# Design review: a minibinder against an archaeal HD domain-containing protein

The target was an HD domain-containing protein from Candidatus Diapherotrites, and the sequence used may represent just one domain of it.

Target sequence: MSAAKEMKIPSIEECNAIIEEYKVPDHIRNHIAMVRKIANFLAKKISENETEINLDLVDKGALLHDVMKMYCVENNCRHAEEAGKVLTQKGFPEFGKVLEQHGLDEVNHFDENTLIETKIVWYADKRVNQDKLVSLGARYIYLKAKYGSMSNEKMKQILSTEENAKKIEKRLFELAGLKRDIVEAELDG

Starting binder, 63 residues: MLTEEEKKFIKLLKKQFKEEYKEQEEDLEELIKEGKSPKAVEKFKNSMQEYRDDFEKAIKKIE

Predicted structure:
Amino acid sequence: MSAAKEMKIPSIEECNAIIEEYKVPDHIRNHIAMVRKIANFLAKKISENETEINLDLVDKGALLHDVMKMYCVENNCRHAEEAGKVLTQKGFPEFGKVLEQHGLDEVNHFDENTLIETKIVWYADKRVNQDKLVSLGARYIYLKAKYGSMSNEKMKQILSTEENAKKIEKRLFELAGLKRDIVEAELDG
Amino acid sequence: MLTEEEKKFIKLLKKQFKEEYKEQEEDLEELIKEGKSPKAVEKFKNSMQEYRDDFEKAIKKIE
């Protein structure tokens, strides 16, 4: 809580400059836009239900979480880790860690000390296939069918995270006071 | 030719899809009960159909 409250976060102008620097393509921008809508909706609900949230951190974390995605496709790197390195080099090391922690496996290490803003960004990312809102369950079935069927290592990764992903969803919904799943109509009317 | 392990994996995926789809049907019913607009309901139905189509396509590739 206190670390998130005092964290140095890039301004919207700085975020947009980074997006242009790495030439983030339209399909990734569309993905990011949906993740951002979900993350901000959830953070707002949690904040209104009396849990302290750094809304700017959630917004900017969602905005930049995939900024290195195409770079890493082209350069064979892990985009969450690379985003963390880039943001650290630009003077935002604590914010960079939030981006680094959006990787799939990171959920297995989340605990009471993990920033709630990190959990929100991670979770919102897993509610989006391409640029469309999907349930967490649908996301995991997609991951298994598309990637897990091709690689035993990828399947083990996916399976190891699924129970923890459901625990994070349950906890975030409890904090938000949500009784049913999030639907697109709630995000923009 | 599918191995027994591959057949079990596909059967598991189909079971999980049915359970998830049933949960989405319940969410749709709740949207309707809450009085969401016809446009919002139609959008949700379309997303459910896209999910079913994507699943069937993915399964067809590994069956």

The site included a largely helical stretch of the target from S135 to M155 and a patch near its C-terminus, around R180, D181 and V183. The binder met these with two helices joined by a loop.

All structures and binding changes described here are computational predictions, not experimental observations. Each design made substitutions in the working design, meaning the best binder up to that point, and was compared with it.

## 1. E34W

E34W, at the end of binder helix 1, was predicted to be strongly deleterious. The glutamate had rested against target R180 and formed a salt bridge with it, whereas the tryptophan variant could not be placed reliably on the target. Losing the charge pair was a plausible cause, although the added bulk may also have mattered. E34 was retained.

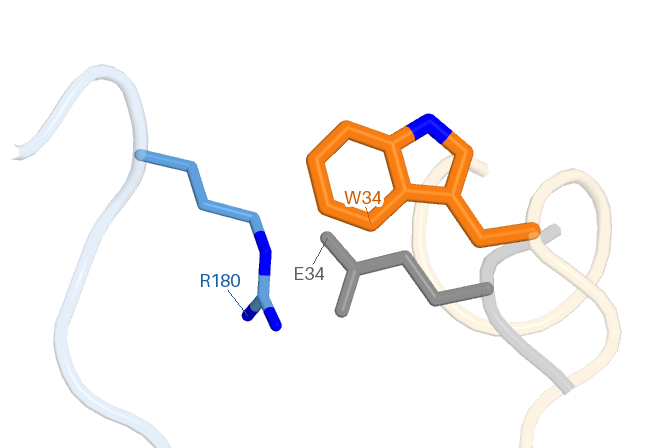
E34W beside target R180, with the old side chain in gray, the new one in orange and the target in blue. Throughout, dashed lines are the polar contacts of just the one model drawn; the discussion ignores those that don't recur across predictions.

## 2. D27Q

With D27Q in helix 1, the modelled interface improved. The aspartate had held a negative charge close to target D181, while the neutral glutamine hydrogen-bonded to that residue's backbone. Exchanging a repulsion for a polar contact probably explained the gain, and this became the working design.

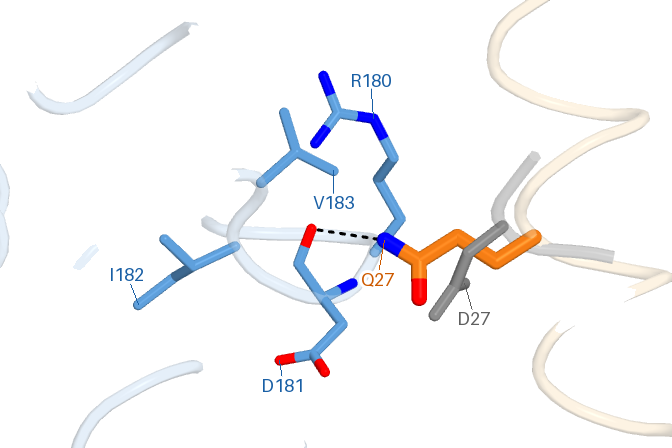
D27Q with target residues R180, D181, I182 and V183.

## 3. K39R

Predicted affinity was essentially unchanged by K39R in helix 2. Neither side chain made lasting contact with the target. Elsewhere, binder K43 lost its packing and salt bridge with target E184, which suggested that this pair contributed little. The substitution was not kept.

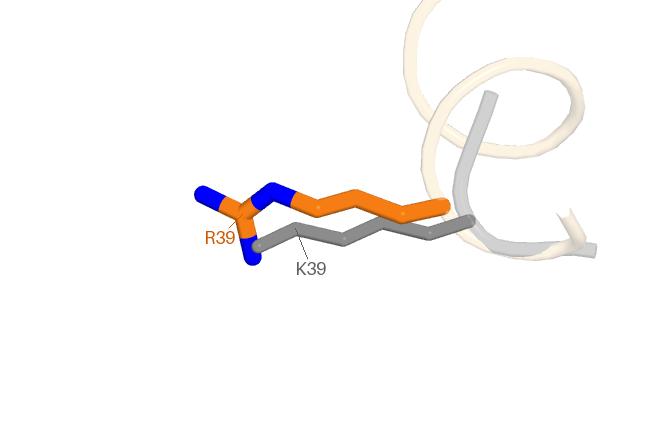
K39R, with no target residue near enough to be drawn.

## 4. I59T

I59T, late in helix 2, was predicted to be neutral. Isoleucine had only grazed target A145, so there was apparently little to lose when the smaller, polar threonine made no persistent contact. Binder I62 came to rest against A145 in this variant. The working design kept I59.

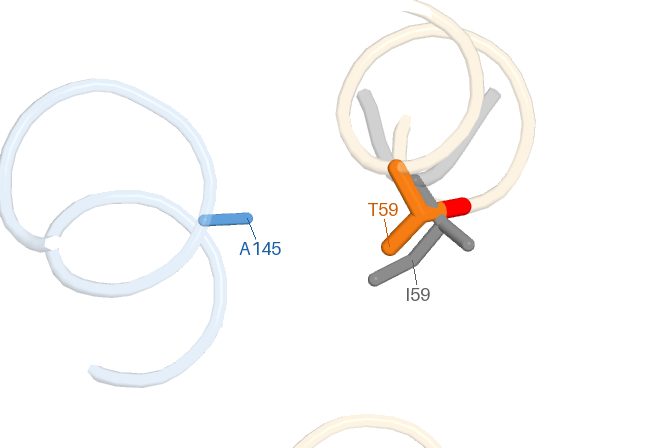
I59T near target A145.

## 5. F9Q

The helix 1 substitution F9Q left predicted affinity about where it was. Phenylalanine had lain against target K144 and M155, and glutamine retained only the M155 contact. An aromatic ring therefore seemed dispensable here, but the change offered no advantage and F9 stayed.

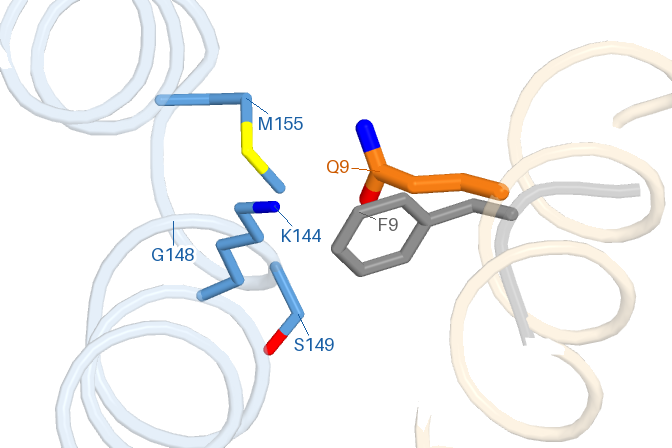
F9Q with target K144, G148, S149 and M155.

## 6. E20K

The modelled interface deteriorated sharply with E20K, in the middle of helix 1. Glutamate had hydrogen-bonded to target S135 and fitted against G137, A138 and I141; with lysine, no dependable binding arrangement emerged. These target residues lie around the start of a helix, where a negative charge is often favorable, and lysine cannot accept a hydrogen bond as glutamate can. Either factor may have contributed, and E20 was retained.

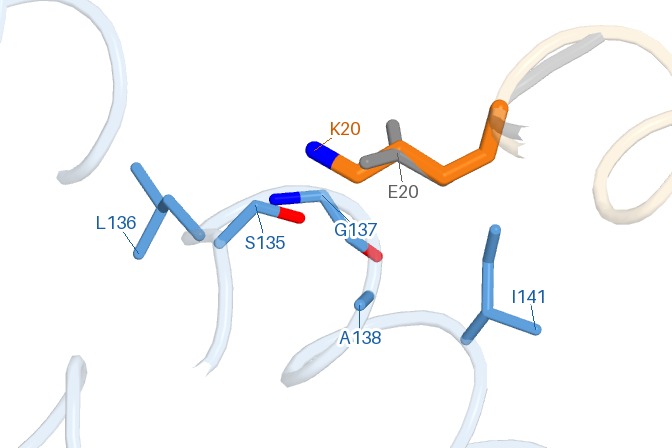
E20K, with the variant laid onto the earlier design's pose beside target S135, G137, A138 and I141.

## 7. Q24R

Q24R, one turn further along helix 1, had no appreciable predicted effect. Glutamine had brushed target S135 and A138, and arginine only skimmed S135. The longer, charged side chain found no new partner and was not adopted.

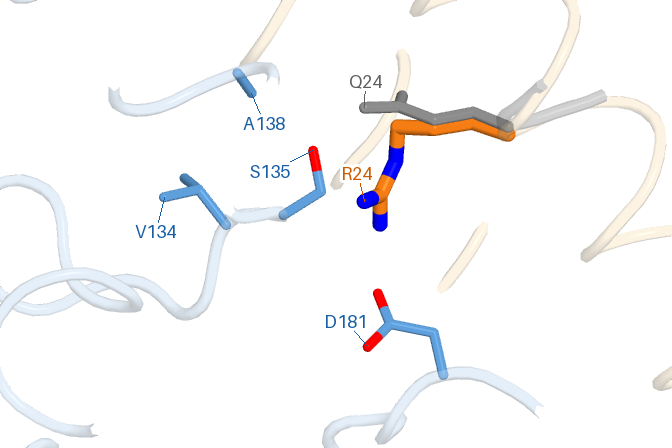
Q24R with target V134, S135, A138 and D181.

## 8. F44V

Predicted affinity was lower after F44V in helix 2. The phenyl ring had made a hydrophobic contact with target V183, which valine was apparently too short to maintain. The salt bridge from binder K43 to target E184 also disappeared, but that had been tolerated in design 3, making the missing ring the likelier cause. F44 remained.

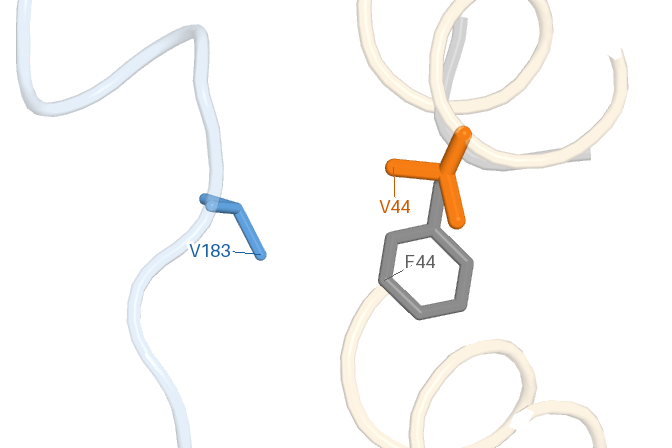
F44V beside target V183.

## 9. A58M

For A58M in helix 2, the predicted effect was positive. Alanine had touched only target Y142, whereas methionine reached both Y142 and A145. Its long, flexible side chain probably covered more nonpolar surface, outweighing any cost of the contact lost between binder F9 and target K144. M58 joined Q27 in the working design.

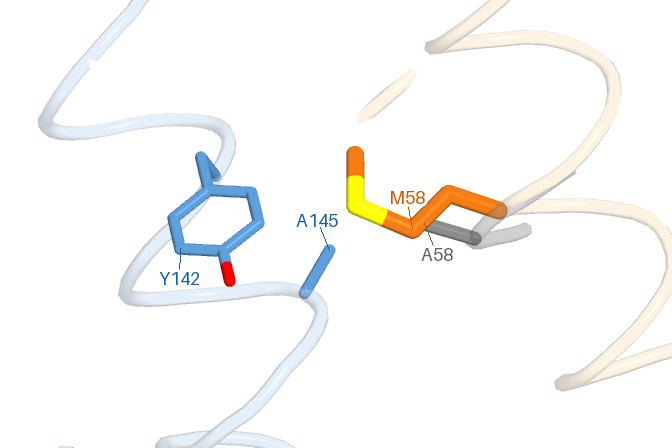
A58M with target Y142 and A145.

## 10. Q16H and E34W

Combining Q16H and E34W in helix 1 made predicted affinity much lower. Binder Q16 had lain against target I141 and hydrogen-bonded to K144, while binder E34 had paired with target R180. The variant's placement was too uncertain to assign new contacts. Because E34W alone had already caused a large predicted loss, the effect of histidine could not be judged. Neither substitution was kept.

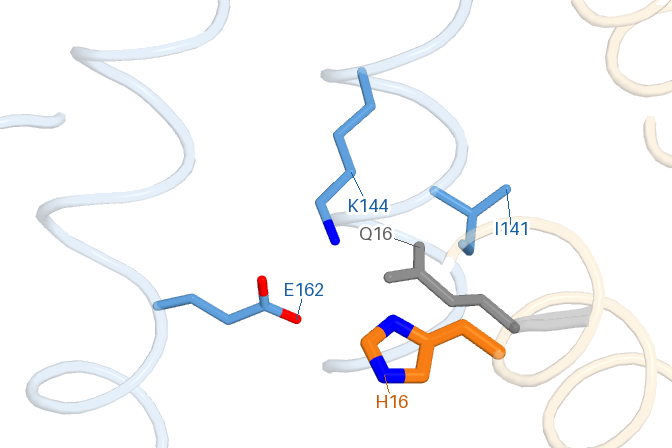
Q16H with target I141, K144 and E162.

## 11. E20W and Q27R

Together, E20W and Q27R in helix 1 were predicted to be deleterious. Tryptophan preserved a hydrogen bond to target S135 and contacts with A138 and I141, but lost G137. Arginine still bonded to the backbone of target D181, yet lay against R180, bringing two positive charges together.

Elsewhere, binder Y51 gained hydrogen bonds to the backbone of target A138 and Y142, and binder K36 was no longer close to target R180. The new repulsion or the loss of glutamate may have outweighed these changes, but neither substitution was tested alone. Both were discarded.

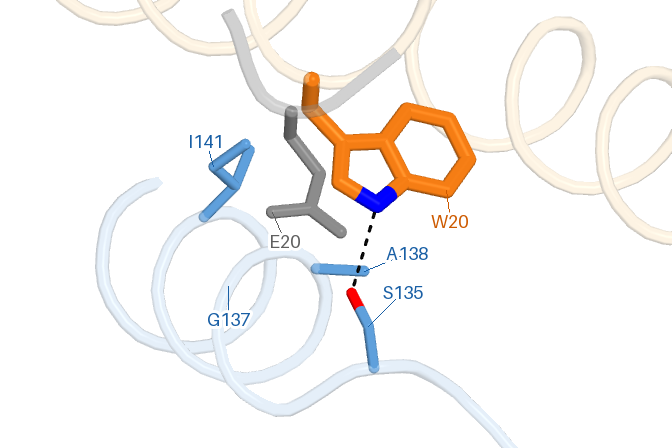
E20W with target S135, G137, A138 and I141.

## 12. Q16R

The predicted effect of Q16R in helix 1 was strongly negative. Arginine maintained the contact with target I141 and gained a salt bridge to E162. However, it gave up glutamine's hydrogen bond to target K144 and brought a positive charge near both K144 and K166. One favorable charge pair apparently could not compensate in a neighborhood containing two lysines, and Q16 stayed.

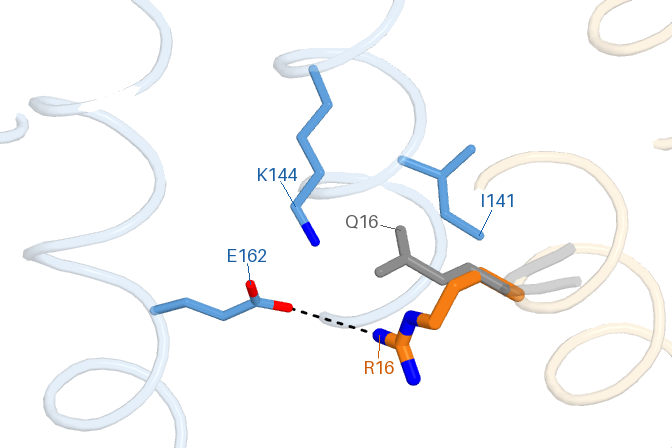
Q16R with target I141, K144 and E162.

## 13. L12Y

L12Y in helix 1 was predicted to be beneficial. Leucine had made no consistent contact, while tyrosine both lay against target K144 and hydrogen-bonded to it. Tyrosine probably suited this lysine because a ring can cover its aliphatic stem while a hydroxyl supplies a polar partner. Y12 was carried forward with Q27 and M58.

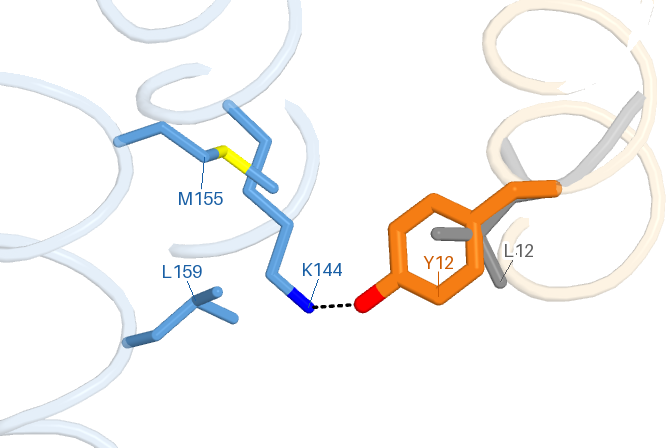
L12Y with target K144, M155 and L159.

## 14. L13W and Q27N

When L13W and Q27N were introduced into helix 1, the modelled interface deteriorated severely. Leucine had sat against target A145, and glutamine had touched target D181 and bonded to its backbone. The variant had no trustworthy pose, so its contacts could not explain the result. Tryptophan may have been too large, or asparagine too short, but their effects could not be separated. Neither was retained.

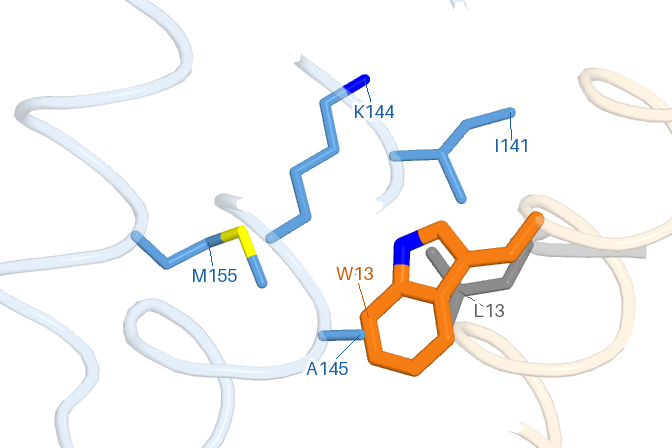
L13W with target I141, K144, A145 and M155.

## 15. E23Y and Y51F

With E23Y in helix 1 and Y51F in helix 2, predicted affinity was higher. Binder position 23 went from having no regular partner to lightly touching target S135 and D181. At position 51, tyrosine had contacted only target A138, whereas phenylalanine settled against A138, I141 and Y142.

Binder Q24 also gained a hydrogen bond to target S135, and binder D54 gained packing and a hydrogen bond with target Y142. Salt bridges from binder K36 and K43 to target E186 and E184, respectively, were lost. Removing the hydroxyl may have let the ring at 51 fit the nonpolar patch better, and removing an acid near target D181 may also have helped. Neither substitution could be credited alone, and both entered the working design.

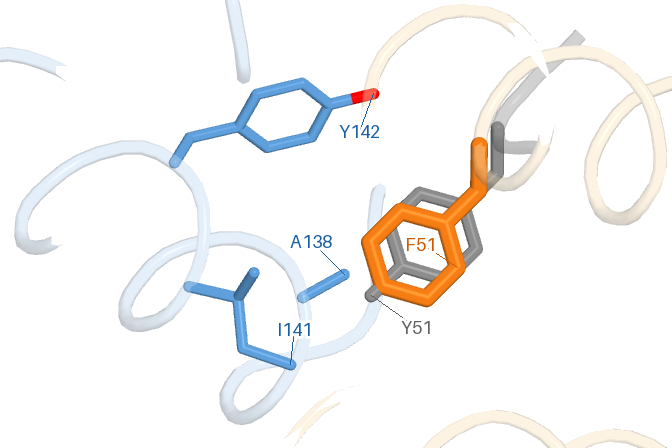
Y51F with target A138, I141 and Y142.

## 16. F44W

F44W in helix 2 was predicted to be neutral. The larger ring rested on target D181 in place of V183. Binder Y23 gained a hydrogen bond to target D181, and binder K36 recovered its salt bridge with target E186, without a net benefit. Taken with F44V, this suggested that the position needed enough bulk to reach the target. F44 was kept.

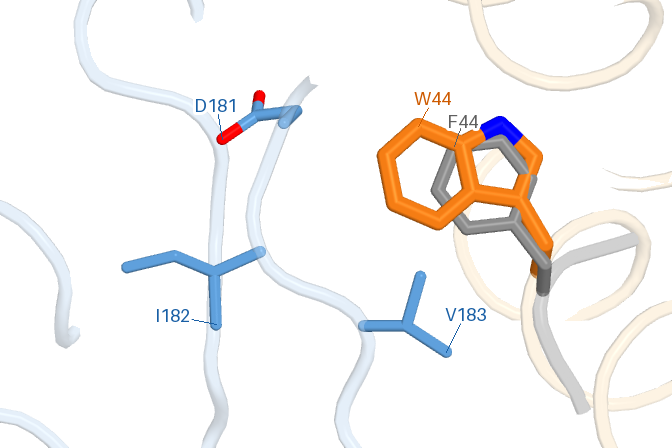
F44W with target D181, I182 and V183.

## The final design

Design 15 was the best overall, carrying L12Y, E23Y, D27Q, Y51F and A58M. Its predicted affinity was much higher than that of the starting binder, and its interface was modelled with confidence.

Final sequence: MLTEEEKKFIKYLKKQFKEEYKYQEEQLEELIKEGKSPKAVEKFKNSMQEFRDDFEKMIKKIE

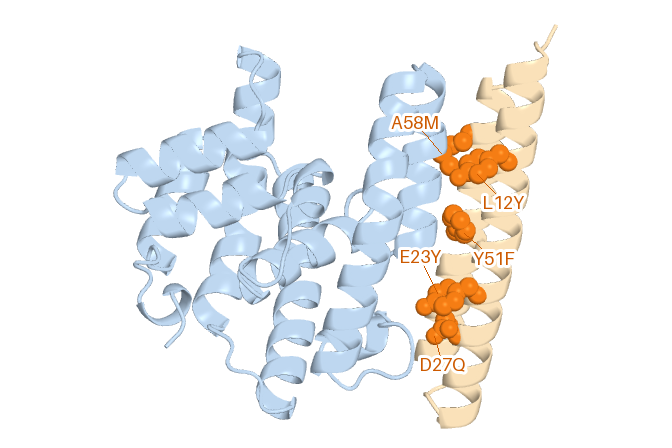
The whole final complex, with the target in pale blue, the binder in pale orange and the side chains that differ from the start as orange spheres.

## What this target wants from a binder

Along binder helix 1, the predictions favored specific polar partners: Y12 and Q16 for target K144, E20 for target S135, a neutral Q27 for the backbone of target D181, and an acidic E34 for target R180.

Along helix 2, they favored hydrophobic side chains with sufficient reach: M58 against target Y142 and A145, and a large aromatic at 44 facing the target's D181 to V183 segment. Binder F51, against target A138, I141 and Y142, was favored in combination with binder Y23. Binder positions 9, 24, 39 and 59 each tolerated the one substitution tried, although Q24 was tested before it gained its hydrogen bond.

The predictions argued against arginine at binder position 16, lysine at 20, aspartate at 27, tryptophan at 34 and a side chain as small as valine at 44. E20W with Q27R, and L13W with Q27N, were disfavored as pairs. Overall, they favored broader packing and uncharged hydrogen-bonding groups that preserved E20 and E34 and placed no new like charge beside target K144, R180 or D181.